# Supplementary Note: Stepwise Mutation of a Minibinder against an SRPBCC Family Protein

The target is an SRPBCC family protein from *Arthrobacter*, and the binder is a 63-residue minibinder.

Target sequence: MPWFRSKRNGPSGVPSLFTVRNSRVVPAEPHAVWNLIRPAEKARLLNSDIVQTFSAPAQPEVGGAIECFLAVVDGEEQFSAIVVLEEIENRLAVVRNWGSHDPLSRQEYHLAPSGEGTELTLISFFSHGPDAPVSLEKHQAGHHAWNEEYLTAVERYFTGV

Starting binder sequence: MDDEKREIRKILRRIIRAMEDSNNDNFRIYPDDSDSTDSDRIKRFIKIIIRVMEYIQREEDDD

The structures and binding effects reported here, though plausible, are computed predictions only, not measurements.

## Round 1: L12M/R14E/I15F/I29Y

Three mutations fell in the binder's helix 1 and one in its strand. Leu12 packed on the target's Ile66, the Arg14 side chain hydrogen-bonded to the backbone of the target's Gly63, and Ile15 lay against the target's Ala65 and Ile66. On the strand, Ile29 covered the target's Gln52 and Phe54. The combination was predicted to be damaging, so the starting design remained the best design so far. The model gave no reliable placement for the variant, so new contacts cannot be described. Phe15 may have been too bulky for its site, but the four effects cannot be separated.

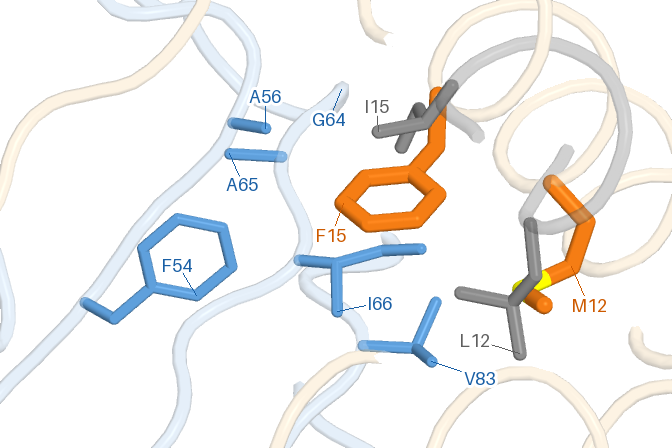
Close-up of I15F and L12M, with the old side chains in gray, the new ones in orange and target residues, including Ala65 and Ile66, in blue. Each close-up shows one of several predicted models, with close polar atoms joined by dashes; the discussion ignores those that don't recur across predictions.

## Round 2: I15L/E59A

Ile15 was mutated again, this time to a residue of similar size. Glu59, in helix 2, formed a salt bridge with the target's Arg96 and packed on its Leu104. The variant was a poorer predicted binder than the starting design, which was kept. Its pose was again too uncertain to read. Alanine carries no charge to pair with Arg96, which probably contributed.

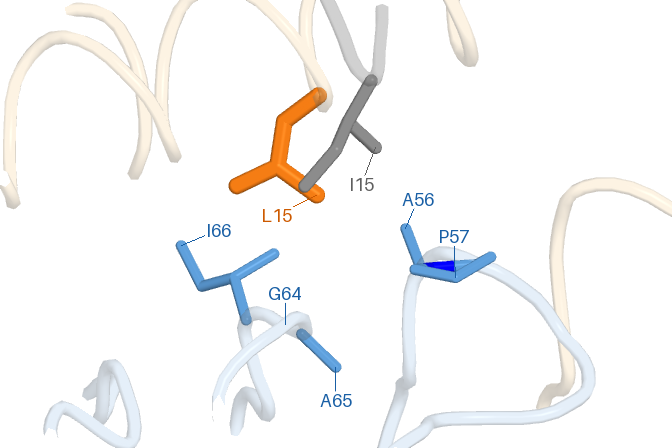
Close-up of I15L near the target's Ala65 and Ile66.

## Round 3: E4I/F45M/Y55F/E59Y

Glu4 (helix 1) and Glu59 (helix 2) both formed salt bridges with the target's Arg96, and Glu59 also packed on Leu104. Elsewhere in helix 2, Phe45 packed on the target's Phe54 and Tyr55 on its Ser100. Together the mutations were expected to hurt, and the starting design still stood. No dependable pose emerged. A likely factor is that both acidic partners of Arg96 were removed at once.

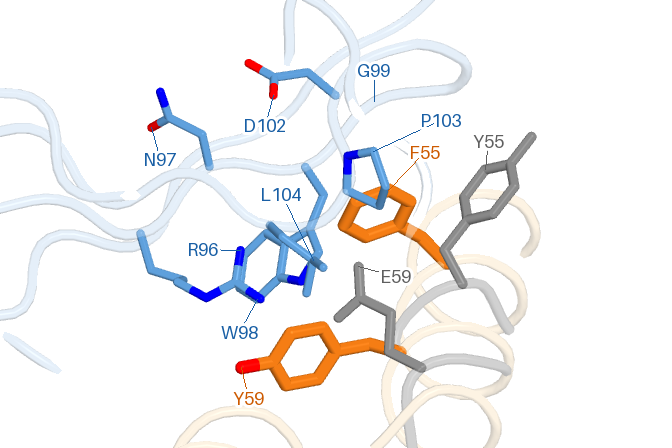
Close-up of Y55F and E59Y, laid onto the earlier design's pose, with target residues including Arg96, Trp98 and Leu104.

## Round 4: R51P/I56L

Both positions lie in helix 2, where Arg51 packed on the target's Phe79 and Ile56 on its Trp98. The double mutant was inferior by the score, and the starting design was retained. The interface could not be modelled with confidence. Proline fits poorly in the middle of a helix, so R51P may have disturbed the binder itself, though I56L was not tested apart from it.

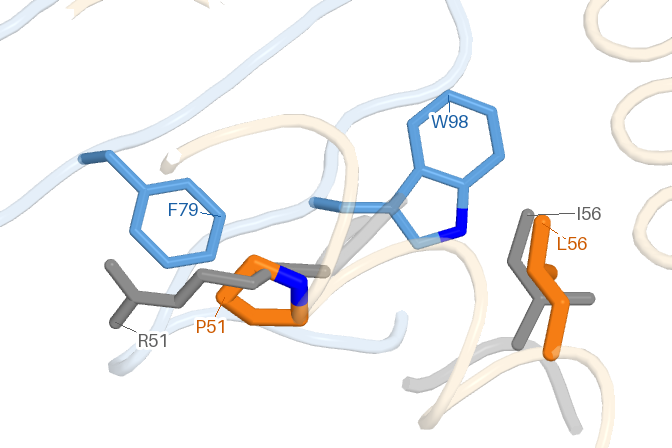
Close-up of R51P and I56L, laid onto the earlier design's pose, with the target's Phe79 and Trp98.

## Round 5: K5D/R14L/S34T/F45Y

Lys5, in helix 1, sat close to the target's Arg96, a pairing of like charges. The Arg14 side chain hydrogen-bonded to the backbone of Gly63, loop residue Ser34 had no steady target contact, and Phe45 packed on Phe54. This set was predicted to be damaging, leaving the starting design in place. The variant's contacts were not resolved. Leucine cannot replace the hydrogen bond from Arg14, a plausible cost, whereas charge alone would have favored K5D.

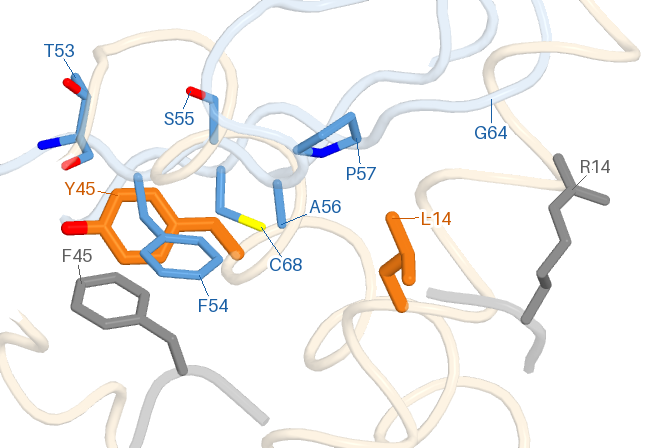
Close-up of F45Y and R14L, laid onto the earlier design's pose, with target residues including Phe54 and Gly64.

## Round 6: F27K/S34E/F45V/I48Y

Phe27, in the loop before the binder's strand, packed on the target's Phe54 and Ala56. Phe45 also packed on Phe54, while Ile48, one helical turn further along, touched the target's Cys68 and Phe79. Ser34 made no steady contact. By the score the variant was inferior, and the starting design was carried on. Its placement was unclear. The likeliest problem was the loss of two aromatic side chains from around Phe54.

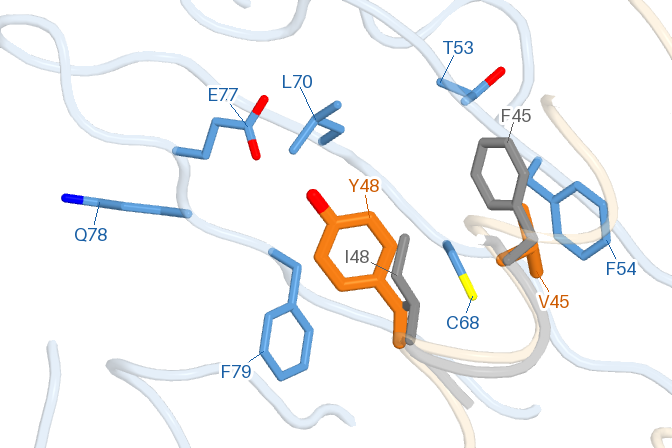
Close-up of F45V and I48Y, laid onto the earlier design's pose, with target residues including Phe54, Cys68 and Phe79.

## Round 7: I48F/D62E

Ile48 packed on the target's Cys68 and Phe79. Asp62, near the end of helix 2, had no steady contact. The pair was predicted to be strongly advantageous and became the best design so far. Phe48 now packed on the target's Phe79, Ser80, Ala81 and Gly99, and Glu62 formed a salt bridge with the target's Arg5. Elsewhere, the backbone of Pro31 and the side chain of Arg41 gained hydrogen bonds to Gln52, and Arg41 also packed on Leu70; Arg51 lost Phe79. The larger aromatic ring probably covered more of the surface, but D62E may have shared in the gain.

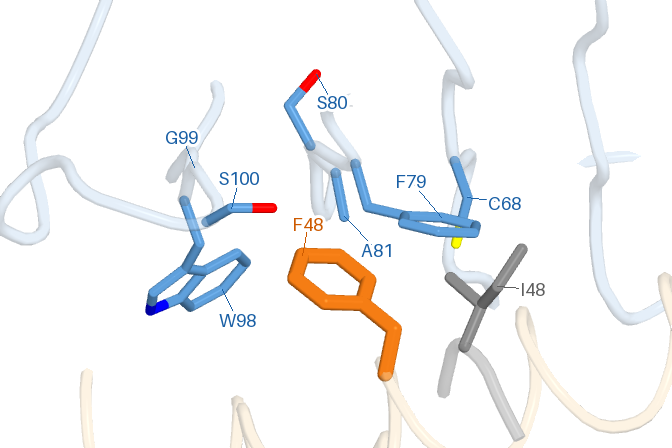
Close-up of I48F with target residues including Phe79, Ser80, Ala81 and Gly99.

## Round 8: F27L/R28V

Phe27 packed on the target's Phe54. Next to it, at the start of the strand, Arg28 formed a salt bridge with the target's Glu41, packed on Ala58 and paired backbone to backbone with Ser55. The mutations were expected to hurt badly, so the round 7 design was kept. No trustworthy pose was obtained. Valine has no charge to offer Glu41, which may explain part of the large drop.

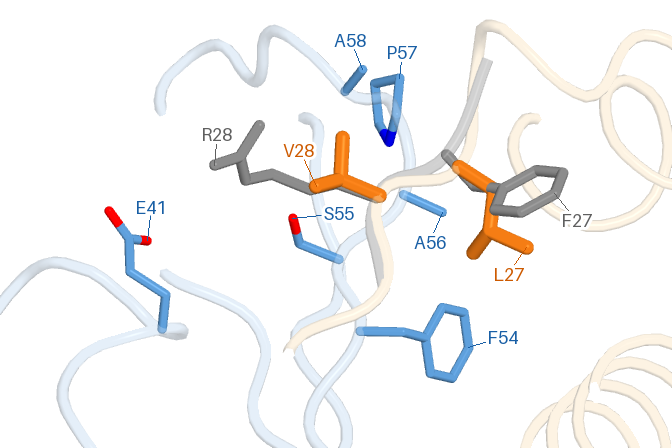
Close-up of R28V and F27L with target residues including Glu41, Phe54 and Ala58.

## Round 9: E4D/I11A/N26F/P31E

Glu4 formed salt bridges with the target's Arg96 and Arg106 and packed on Leu85. Ile11 covered Gly63, Gly64 and Val83. In the loop, Asn26 packed on Pro57 and hydrogen-bonded to Ala58 through both backbone and side chain. Pro31 packed on Arg44 and Gln52, with a backbone hydrogen bond to Gln52.

The result was a poorer predicted binder, and the round 7 design stayed. Asp4 kept its contacts, Ala11 lost Gly63, and Glu31 touched nothing steadily. Phe26 packed among Gln52, Thr53, Phe54, Cys68, Phe69, Leu70 and Phe79, and the binder shifted. Arg14 gained a salt bridge with Glu61, but Leu12 lost Ile66, Ile15 lost Ala65 and Arg28 lost its salt bridge with Glu41. The new aromatic side chain perhaps drew the binder out of its earlier position.

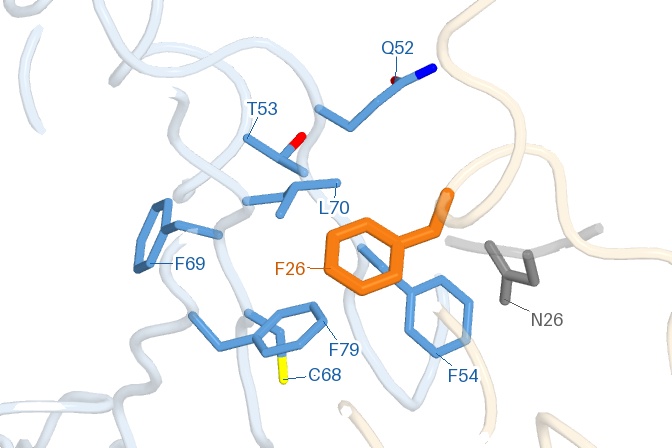
Close-up of N26F, with the old binder laid onto the new pose and target residues including Phe54, Leu70 and Phe79.

## Round 10: F27E/R28Y/F45M/R51D

Phe27 packed on Phe54, and Arg28 held Glu41 by a salt bridge and Ser55 through the backbone. Phe45 covered Gln52, Phe54, Cys68, Leu70 and Phe79, while Arg51 made only marginal contact with Ser100. The four mutations were predicted to be damaging, and the round 7 design was not replaced. Glu27 had no steady contact, Tyr28 moved onto Ala56 and Pro57, and Met45 lost Gln52 and Leu70. The pose shifted, and Ile11, Leu12 and Ile15 each lost a contact. Placing a charged residue opposite Phe54 was probably unfavorable.

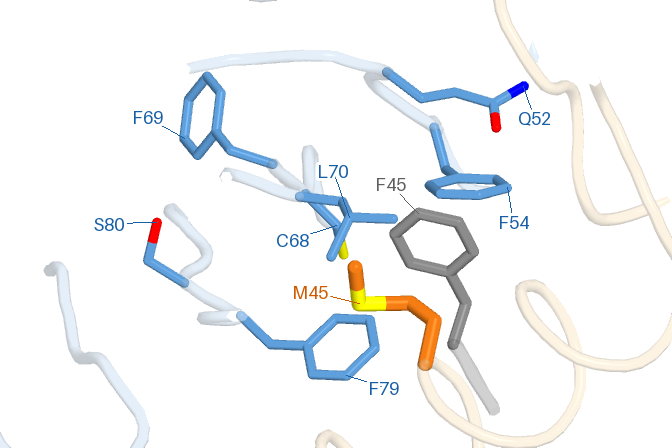
Close-up of F45M with target residues including Gln52, Phe54, Cys68, Leu70 and Phe79.

## Round 11: Y30S/P31S

Tyr30, on the strand, hydrogen-bonded through its backbone to the target's Thr53. Pro31 packed on Arg44 and Gln52 and made a backbone hydrogen bond to Gln52. This variant was far inferior by the score, so the round 7 design remained the reference. Ser30 kept backbone pairing with Thr53 and hydrogen-bonded to Arg44. The Ser31 backbone also bonded to Arg44, and Asp32 gained a salt bridge with it, but Arg41 lost Gln52 and Leu70. The new polar contacts apparently did not make up for the lost bulk, though the contacts do not fully explain so large a drop.

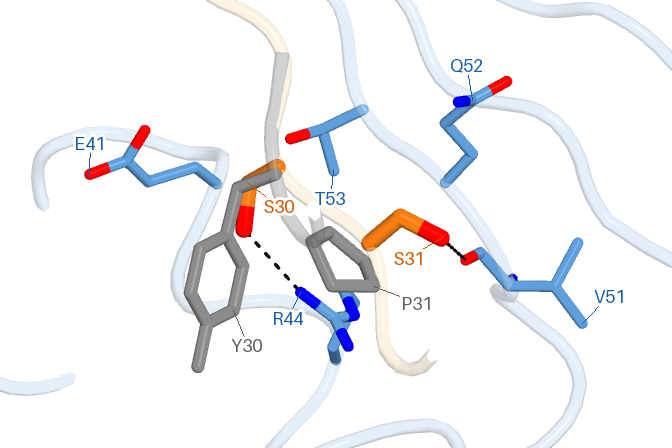
Close-up of Y30S and P31S with target residues including Arg44, Gln52 and Thr53.

## Round 12: R44Y/E59I

Arg44, in helix 2, formed a salt bridge with the target's Glu77 and packed on Phe79. In this pose Glu59 only grazed Leu104. The pair was expected to be severely damaging, and the round 7 design was retained. The model did not settle on a clear interface. Tyrosine could still have packed on Phe79 but could not supply the positive charge facing Glu77, a likely loss.

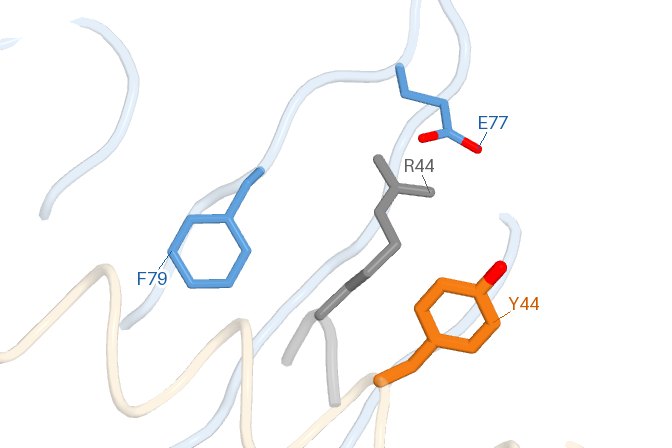
Close-up of R44Y with the target's Glu77 and Phe79.

## Round 13: I15A/M19L/F45W/I56V

Ile15 packed on Ala56, Ala65 and Ile66, and Met19, one turn along helix 1, on Phe54. Phe45 covered Gln52, Phe54, Cys68, Leu70 and Phe79, and Ile56 packed on Trp98. The combination was a better predicted binder and became the best design so far. Trp45 kept all of those contacts, added Thr53 and Phe69, and hydrogen-bonded to Gln52. Ala15 and Leu19 both packed on Phe54, and Val56 stayed on Trp98. Arg41 gained a salt bridge with Glu77, while Glu4 lost the one with Arg106. Tryptophan's broad aromatic surface and polar group plausibly helped, but no single mutation can be credited.

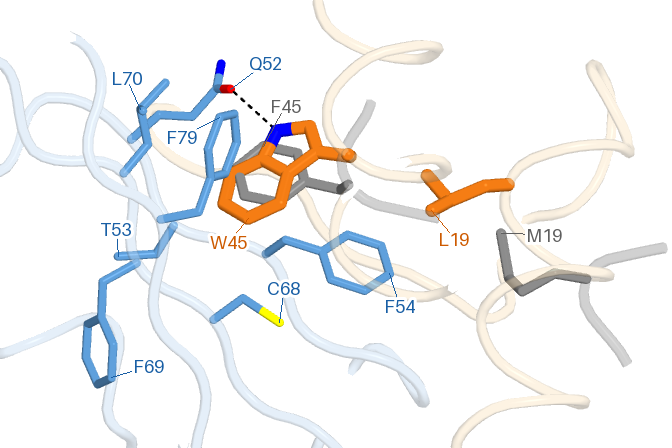
Close-up of F45W and M19L with target residues including Gln52, Phe54, Leu70 and Phe79.

## Round 14: A15D/R28E/Y30A/E59F

Ala15 packed on Phe54. Arg28 formed its salt bridge with Glu41 and paired with Ser55, Tyr30 packed on Glu41 and Arg44 while bonding to Thr53 through its backbone, and Glu59 formed a salt bridge with Arg96. The set was predicted to be highly damaging, and the round 13 design was kept. Its pose could not be trusted. R28E would bring a negative charge toward Glu41, a probable source of repulsion.

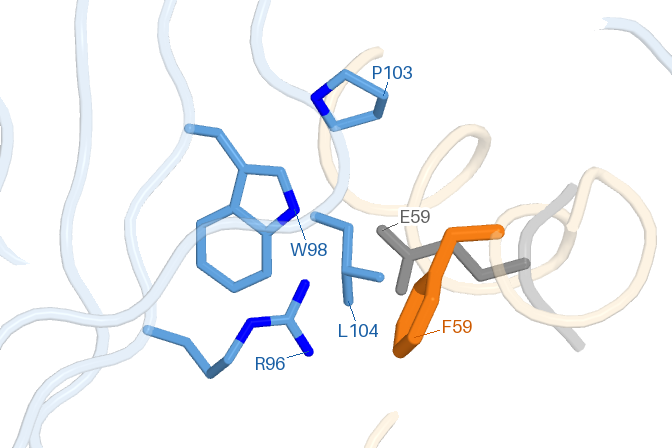
Close-up of E59F, laid onto the earlier design's pose, with target residues including Arg96, Trp98 and Leu104.

## Round 15: N26K/I49L

Asn26 paired backbone to backbone with the target's Ala58, and Ile49, in helix 2, packed on Phe54. These mutations were predicted to be advantageous, and their product became the best design so far. Lys26 made only marginal contact with Ala56, Pro57 and Ala58, while Leu49 still packed on Phe54. The contacts do not explain the improvement.

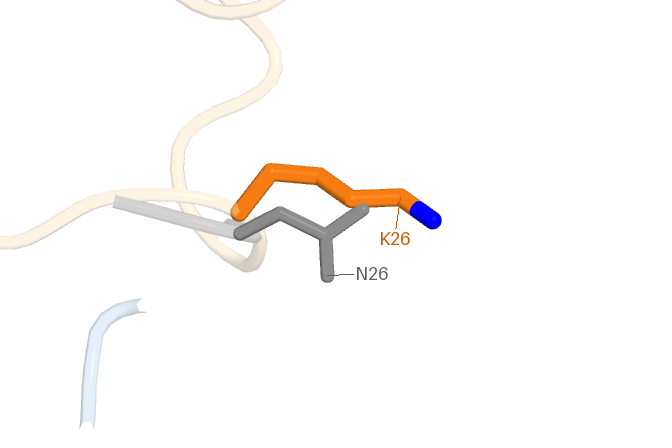
Close-up of N26K, where no target residue is close enough to be drawn.

## Round 16: A15L/V52T

Ala15 packed on Phe54, and Val52, in helix 2, on Trp98. The double mutant was a much poorer predicted binder, so the round 15 design stood. Leu15 reached both Phe54 and Ile66, and Thr52 hydrogen-bonded to Trp98 while still packing on it. However, Leu49 lost Phe54, Ile11 lost Ala65 and Arg41 lost its hydrogen bond to Gln52. The bulk of Leu15 may have disturbed its neighbors, although the contacts alone do not settle this.

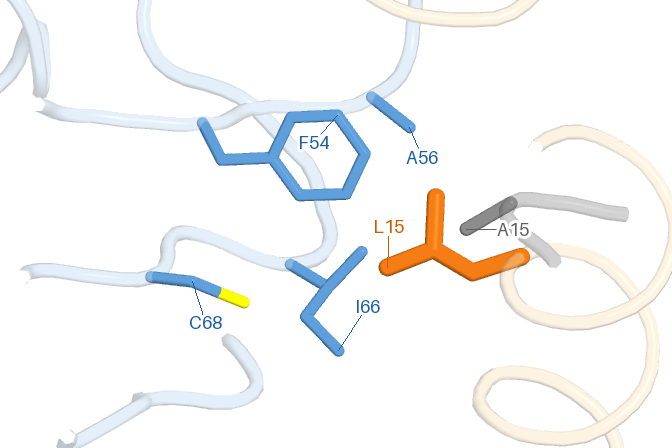
Close-up of A15L with the target's Phe54, Ala56, Ile66 and Cys68.

## Overall best design

The round 15 design finished as the best overall and was predicted to be far superior to the starting design. It carried I15A/M19L/N26K/F45W/I48F/I49L/I56V/D62E.

Final binder sequence: MDDEKREIRKILRRAIRALEDSNNDKFRIYPDDSDSTDSDRIKRWIKFLIRVMEYVQREEDED

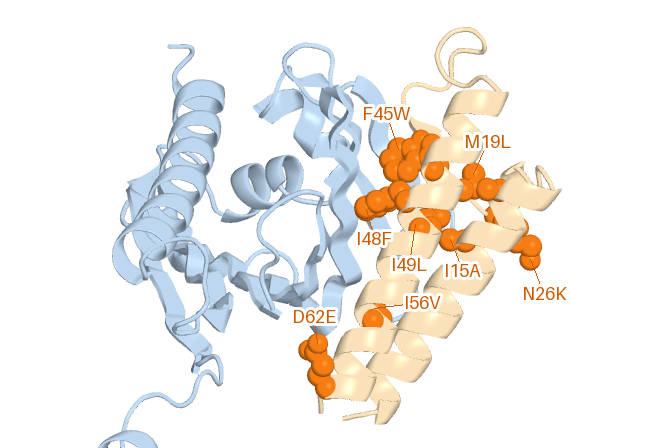
The whole final complex, with the target in pale blue, the binder in pale orange and the side chains that differ from the start shown as orange spheres.

## What this target wants from a binder

The predictions favored large aromatic side chains over the target's Phe54, Cys68 and Phe79. At position 45, tryptophan came with a gain, while methionine, tyrosine and valine appeared only in losing sets. Phenylalanine at 48 accompanied a large gain; tyrosine there did not. Phe27 was best left alone, since lysine, leucine and glutamate all coincided with losses.

Charges needed to match. Arg28 suited Glu41, Arg44 suited Glu77, and Glu4 and Glu59 suited Arg96. Every uncharged or reversed replacement tried at these positions belonged to a losing set. Tyr30 and Pro31 also appeared worth keeping beside Arg44, Gln52 and Thr53.

Position 15 appeared to favor a small, nonpolar residue: alanine was part of a gain, whereas phenylalanine, leucine and aspartate were not. Valine at 52 and 56 packed suitably on Trp98. The predictions advised against proline at 51, charge opposite Phe54 and a bulky aromatic at 26. Because mutations were always combined, these preferences remain provisional, and the separate contributions of N26K, I49L and D62E are unresolved.